The target is dihydrodipicolinate synthase from Coemansia, possibly a single domain of it.

Target sequence: MECIYHEQRSPQIRYKSWTKRELSKYTGSDNGPILIAVKGKVYDVSLGRGFYGTGCAYNVFAGRDASRLLATQSFDDGMTEAELDAPIDSLQDLTDEDLESLDAYVGLFTVKYQCVGDLIED

Starting binder sequence: SRRELAKRHIGWAAIELFEEQGADPELVREAREAFRRGDYRRVARILVEAFPKAFAYAYRFLRQ

The predicted pose of the binder on its target:
């Protein structure tokens, strides 16, 4: 039990406010920490490396605000400078069905991963 | 459909969490079998009955 808690905690990731550009550094490269923002909250998903790690199916979400991609079950070609320069995605055009899916992902992330802060504008 | 894809993703990740939480291996196997059949209502029921607070989101979403 105690060893599991030590392995589940990342002393490198402190609770703070994150800009999208700061978040973008945490893609799991070099077996490093993996952070994902969902609906304004930032999660340390390093324990989910089998999903989000380098070379894994959902690595495209790593280091990003994945809200739209999760809500719409979409995959794109990865983060871009345009995305990092833009304001935080307002999600105002999502359908009720997409929002329902997004809320379920918030529920999953809240239980499965450690929240390490809020996503903020530059 | 996007919703069906989301159910598959969330259902699979929820069962992973269920096993990681130390759930009874028999219940984990039962949940995985239900998942393979697409019986997401049963997946949600198994998970929420064992850990109600942790899987309330799954119960609401997967049983629809």
């Amino acid at each position: 039990m105690e060893c599991i808690y030590h392995e589940q905690r990342s002393p490198q990731i402190r609770y703070k406010s994150w800009t999208k550009r700061e978040l973008s550094k945490y893609t799991g490269s070099d077996n490093g920490p993996i952070l994902i923002a969902v609906k304004g909250k930032v999660y340390d998903v390093s324990l989910g490396r089998g999903f989000y790690g380098t070379g894994c199916a959902y690595n495209v979400f790593a280091g990003r605000d994945a809200s739209r991609l999760l809500a719409t079950q979409s995959f794109d070609d990865g983060m871009t400078e345009a995305e990092l320069d833009a304001p935080i995605d307002s999600l105002q055009d999502l359908t009720d069905e997409d929002l329902e899916s997004l809320d379920a992902y918030v529920g999953l992330f809240t239980v499965k991963y450690q929240c390490v802060g809020d996503l903020i504008e530059d | 459909s996007r919703r069906e894809l989301a159910k598959r993703h969330i259902g699979w990740a929820a069962i992973e969490l269920f096993e990681e939480q130390g759930a009874d291996p028999e219940l984990v196997r039962e949940a995985r079998e239900a998942f393979r059949r697409g019986d997401y209502r049963r997946v949600a029921r198994i998970l929420v009955e064992a850990f109600p607070k942790a899987f309330a989101y799954a119960y609401r979403f997967l049983r629809q």

All structures and binding effects described here are computed predictions, and none is measured.

## Variant 1: A54D

What is your best estimate: does A54D strengthen, weaken or preserve binding?

Result: It strengthens binding greatly, by this estimate. In the binder's fourth helix, A54 only grazes the target's V111, whereas D54 rests against it. The longer side chain may fill space at this edge, though so modest a change hardly explains so large a gain. A54D enters the parent sequence, the best design so far.

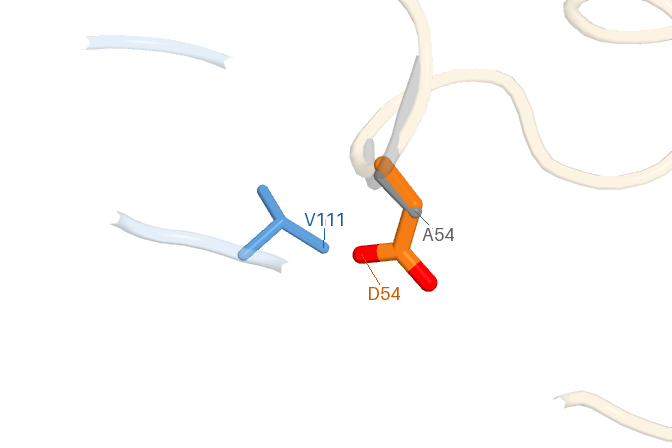
A54D beside the target's V111, with the old side chain gray, the new one orange and target residues blue. Each close-up shows one of several predicted models, with close polar atoms joined by dashes; the text follows the consensus of the predictions, so the two can differ.

## Variant 2: L17E

Is L17E a predicted upgrade over the parent sequence?

Result: No, it's a sideways move. L17, in the binder's first helix, lies against the target's V111 and K112. Glutamate keeps those contacts and adds a salt bridge to K112, while binder Y57 reaches V111. The charge pairing may merely offset the loss of leucine's hydrophobic surface. L17 stays.

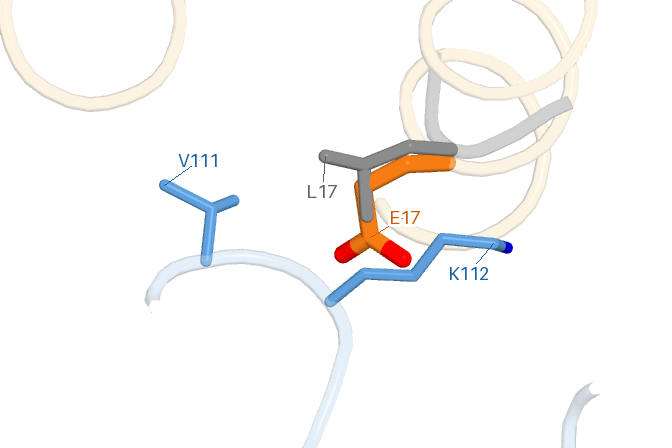
L17E with the target's V111 and K112.

## Variant 3: E16K

Might the E16K variant be expected to bind more poorly?

Result: Yes, much poorer binding is expected. E16, on the first helix, touches the target's F51 and forms a salt bridge with K112. With lysine, the binder cannot be placed reliably. Reversing the charge probably turns attraction to K112 into repulsion, and E16 is kept.

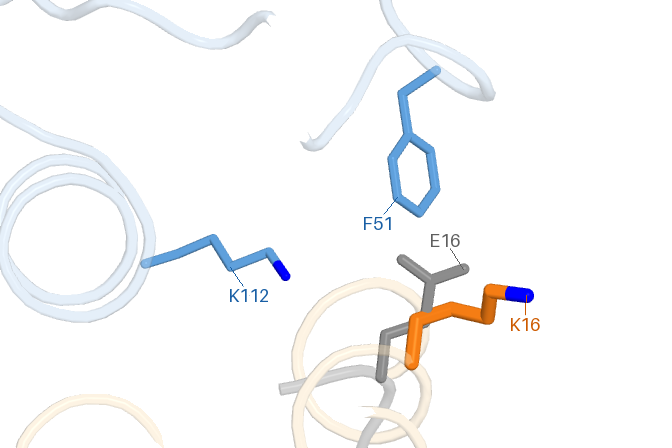
E16K with the target's F51 and K112.

## Variant 4: A6K

Would you estimate that A6K strengthens, weakens or preserves binding?

Result: It weakens binding sharply, by this estimate. A6, early in the first helix, sits against the target's Q73. The lysine variant has no dependable modelled arrangement, which suggests too little room for a long, charged side chain. Alanine remains.

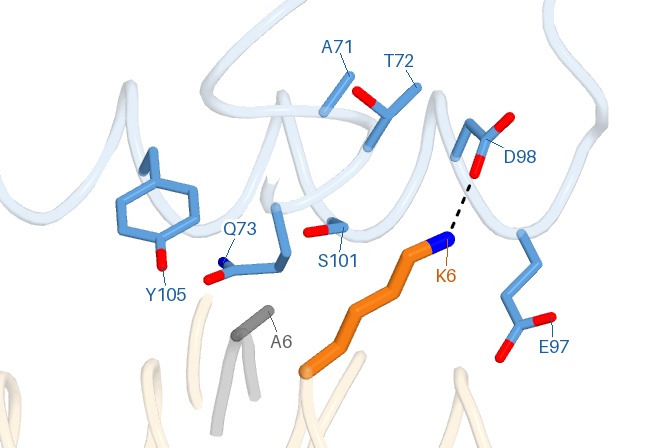
A6K amid target residues including T72, Q73, D98 and S101.

## Variant 5: Y57F

Does Y57F upgrade the parent sequence's predicted binding?

Result: Yes, it's an upgrade. Either ring, projecting from the fourth helix, lies over the target's G107 and L108, so the contacts alone do not explain the gain. This nonpolar patch may prefer a ring without a hydroxyl, which is costly to shield from water. Y57F joins A54D in the parent sequence.

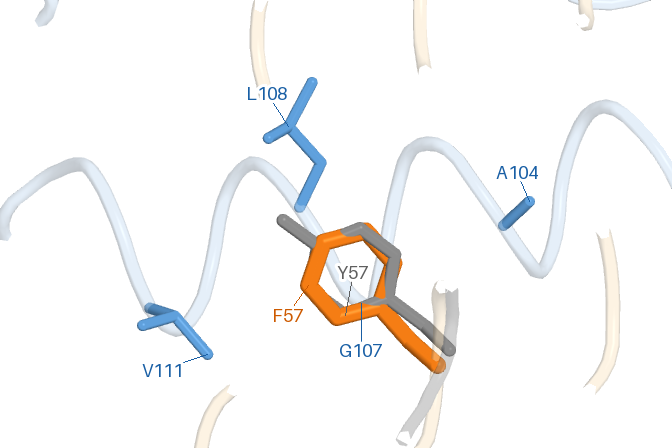
Y57F with the target's A104, G107, L108 and V111.

## Variant 6: E20L

Should we expect poorer binding from E20L?

Result: Yes, far poorer binding is expected. E20, on the first helix, forms a salt bridge with the target's K112, while leucine makes no lasting target contact. Binder F57 picks up V111, but R2 loses Q73. Removing negative charge near K112 is a plausible cause of the decline. E20 is retained.

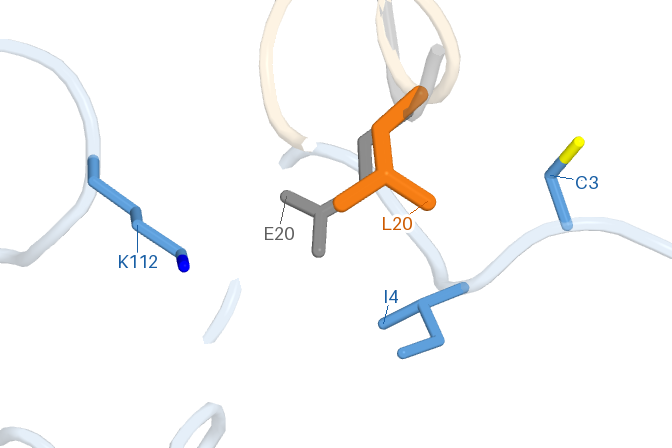
E20L with the target's C3, I4 and K112.

## Variant 7: H9L

By your best estimate, does H9L strengthen, weaken or preserve binding?

Result: It preserves binding, by this estimate. H9, in the first helix, nestles against the target's Y58 and Y105 and hydrogen-bonds to Y105. Leucine only brushes these tyrosines and Q73, and binder W12 loses contact with F51. The thinner contacts do not explain the unchanged outcome. H9 stays.

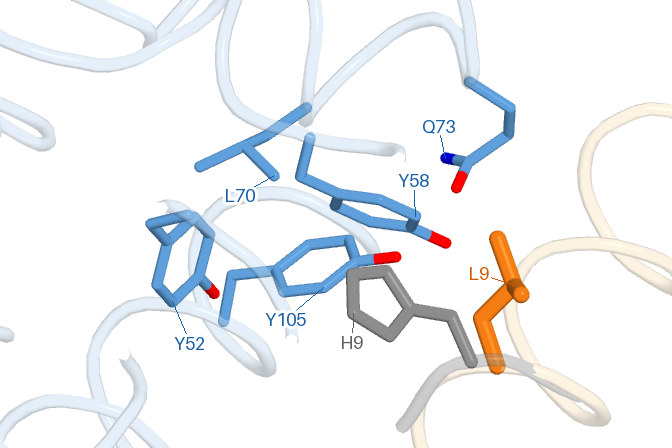
H9L with target residues including Y58, Q73 and Y105.

## Variant 8: A13R

Is A13R an upgrade in predicted binding?

Result: No, it's a large downgrade. A13, on the first helix, touches the target's L108, but the arginine variant finds no reliable placement. A bulky positive group may crowd this site and repel nearby K112. The mutation is dropped.

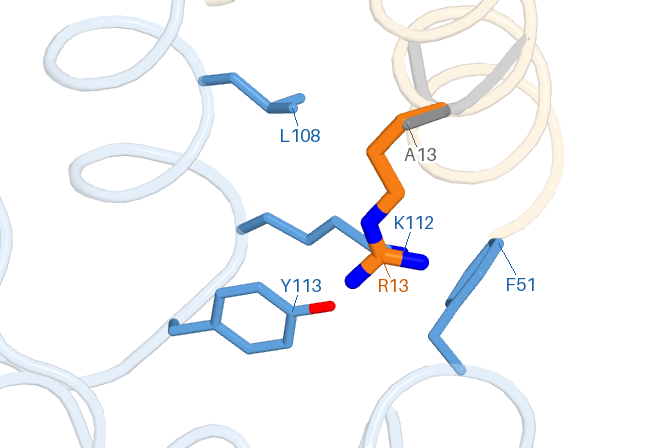
A13R laid onto the earlier design's pose, with the target's F51, L108, K112 and Y113.

## Variant 9: A6Q

Might A6Q be expected to bind the target more poorly?

Result: Yes, poorer binding is expected. Glutamine keeps alanine's contact with the target's Q73 and hydrogen-bonds to S101 and the backbone of L70 and A71. Binder R3 gains a salt bridge to E97 and H9 a hydrogen bond to Y52, while F61 loses E100. The new bonds may not repay the cost of burying a larger polar group in a tight space. A6 is kept.

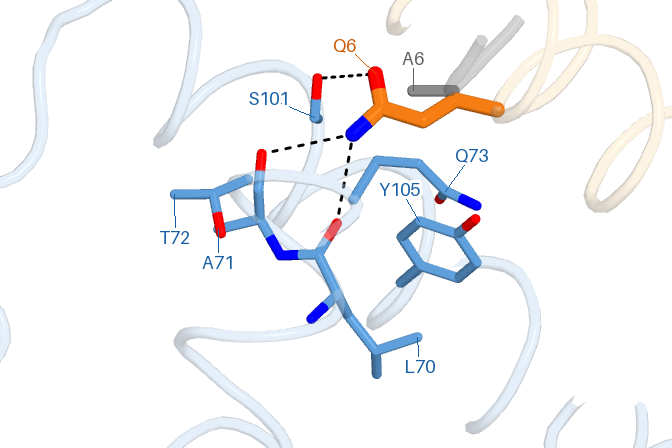
A6Q with target residues including L70, A71, Q73 and S101.

## Variant 10: F61L

What would you estimate for F61L: stronger, weaker or preserved binding?

Result: Much weaker, by this estimate. F61, in the fourth helix, spans the target's E100, S101 and A104, whereas leucine reaches only A104. New contacts from binder R3 to E97 and I10 to L108 do not compensate. The broad ring seems needed to cover this stretch of target helix, and it stays.

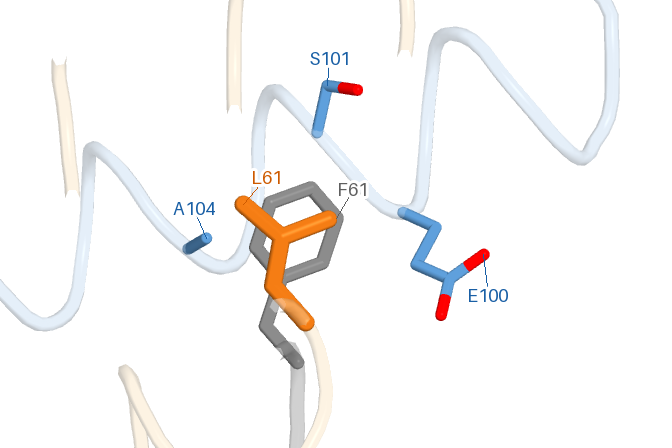
F61L with the target's E100, S101 and A104.

## Variant 11: A6P

Is A6P predicted to be an upgrade over the parent sequence?

Result: No, it's a steep downgrade. Proline touches the target's Q73, as alanine does, and also S101. Binder F57 gains V111, but R2 loses its hold on T72 and Q73. Proline lacks a backbone amide hydrogen and may distort the first helix. Alanine, small and helix-friendly, remains ahead of every replacement tried here.

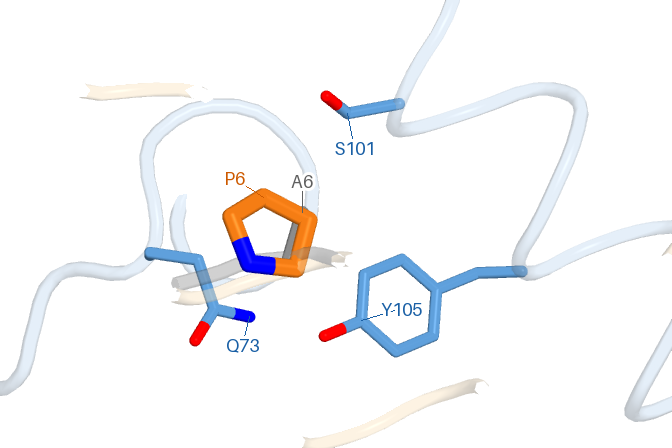
A6P with the target's Q73, S101 and Y105.

## Variant 12: L5F

Would you expect the L5F variant to bind more poorly?

Result: Yes, poorer binding is expected. Both side chains lean from the first helix onto the target's Q73, so the contacts leave the decline unexplained. A rigid ring may simply fit less comfortably against this loop residue. L5 is retained.

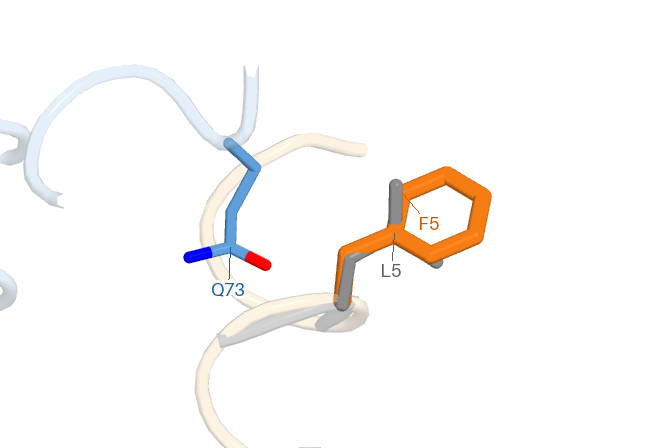
L5F beside the target's Q73.

## Variant 13: R2W

Does R2W strengthen, weaken or preserve binding, in your estimation?

Result: It weakens binding greatly, by this estimate. At the start of the first helix, R2 runs along the target's T72 and Q73 and forms a salt bridge with D98. With tryptophan, the binder's position becomes uncertain. A bulky neutral ring cannot replace that charge pairing, which probably anchors this end. R2 stays.

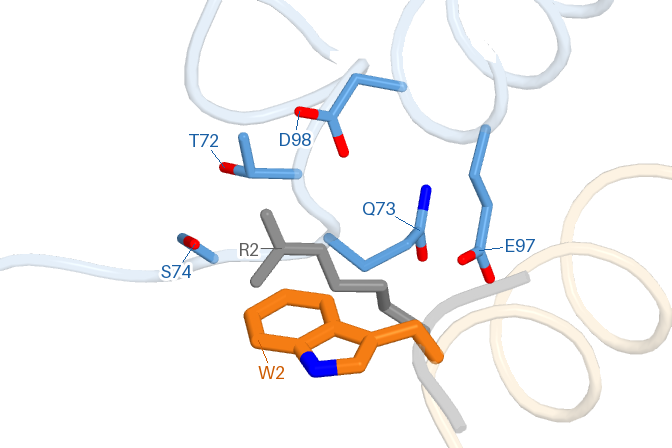
R2W with target residues including T72, Q73 and D98.

## Variant 14: A56S

Does A56S count as an upgrade for predicted binding?

Result: No, it's a sideways move. Neither alanine nor serine at this fourth-helix position makes persistent contact with the target, so the added hydroxyl presumably has little to act on. The parent sequence keeps A56.

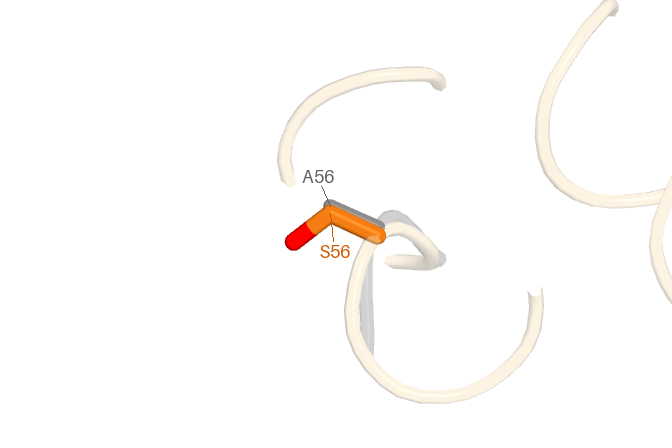
A56S, with no target residue close enough to be drawn.

## Variant 15: D54M

Might D54M be expected to bind more poorly?

Result: No; binding should be similar. Methionine rests on the target's V111 just as aspartate does. Because a neutral side chain serves equally well, the earlier gain over alanine may owe more to reach than to charge. D54 remains.

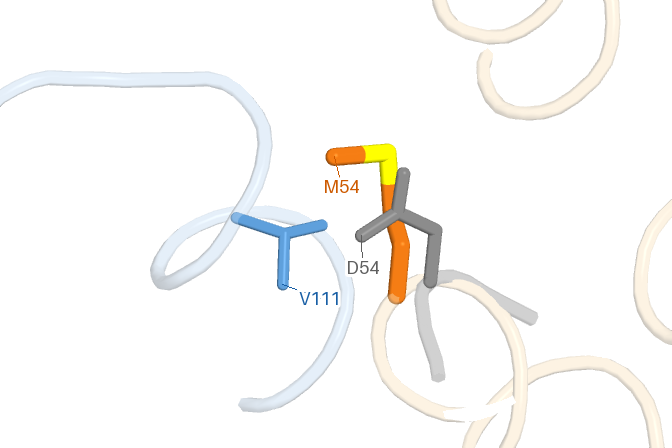
D54M beside the target's V111.

## Variant 16: A13E

What is your best estimate for A13E: does it strengthen, weaken or preserve binding?

Result: It strengthens binding, by this estimate. Where alanine touches only the target's L108, glutamate also meets F51 and Y52, hydrogen-bonds to Y52 and Y113, and engages K112 through a salt bridge and a backbone hydrogen bond. Binder H9 gains a hydrogen bond to Y52, while E20 gives up its bridge to K112.

The site appears to have room for a longer side chain whose charge suits the lysine and tyrosine hydroxyls, which would also account for arginine's poor showing. A13E is carried into the parent sequence.

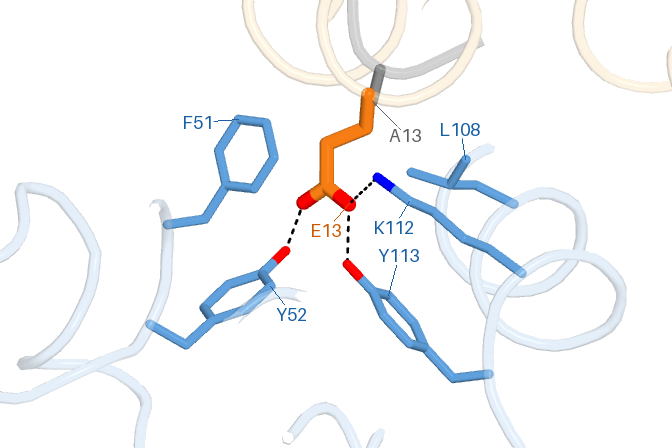
A13E with the target's F51, Y52, L108, K112 and Y113.

## Variant 17: E13F

Is E13F a predicted upgrade over this parent sequence?

Result: No, it's a downgrade. Phenylalanine lies against the target's F51, Y58 and L108 but forfeits glutamate's hydrogen bonds and salt bridge. Binder H9 also leaves Y52 and Y58 and hydrogen-bonds to Q73. Despite the aromatic neighbors, a ring apparently cannot make up for the lost polar network. E13 is kept.

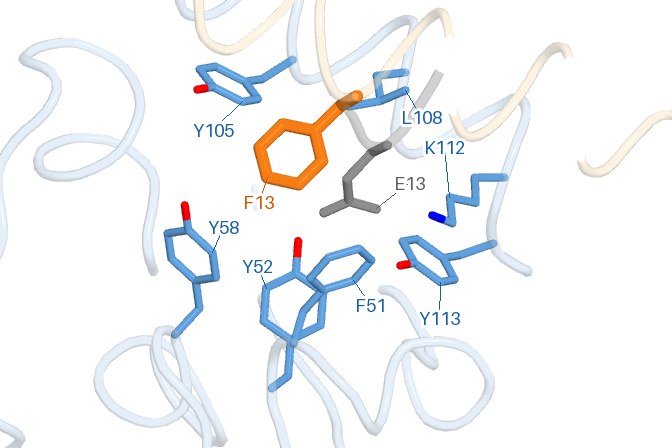
E13F with target residues including F51, Y58, L108 and K112.

## What the target wants

The best design carries A13E, A54D and Y57F. It has a confidently modelled interface and is predicted to bind far better than the starting binder.

Final sequence: SRRELAKRHIGWEAIELFEEQGADPELVREAREAFRRGDYRRVARILVEAFPKDFAFAYRFLRQ

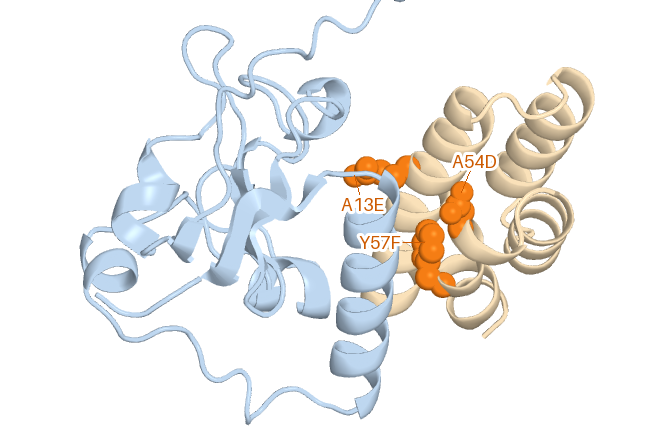
The final complex, with the target pale blue, the binder pale orange and side chains that differ from the start as orange spheres.

On the binder's first helix, the predictions favor matching the target's charges: arginine at 2 for D98, and glutamate at 13 and 16 for K112. Glutamate is also preferred to leucine at 20, although its salt bridge is absent from the final model. Near the target's Q73, they favor leucine at binder position 5 and a small alanine at 6.

On the fourth helix, they favor phenylalanine at 57, over the target's G107 and L108, and at 61, across E100, S101 and A104. Binder position 54 seems to need enough length to reach V111, with aspartate or methionine serving. Positions 9, 17 and 56 tolerate the substitutions tried, while the contacts of binder R3, I10 and W12 are untested by mutation.

The predictions argue against positive charge facing the target's K112, bulk or proline at binder position 6, aromatic replacements at 2, 5 or 13, and shrinking F61 to leucine.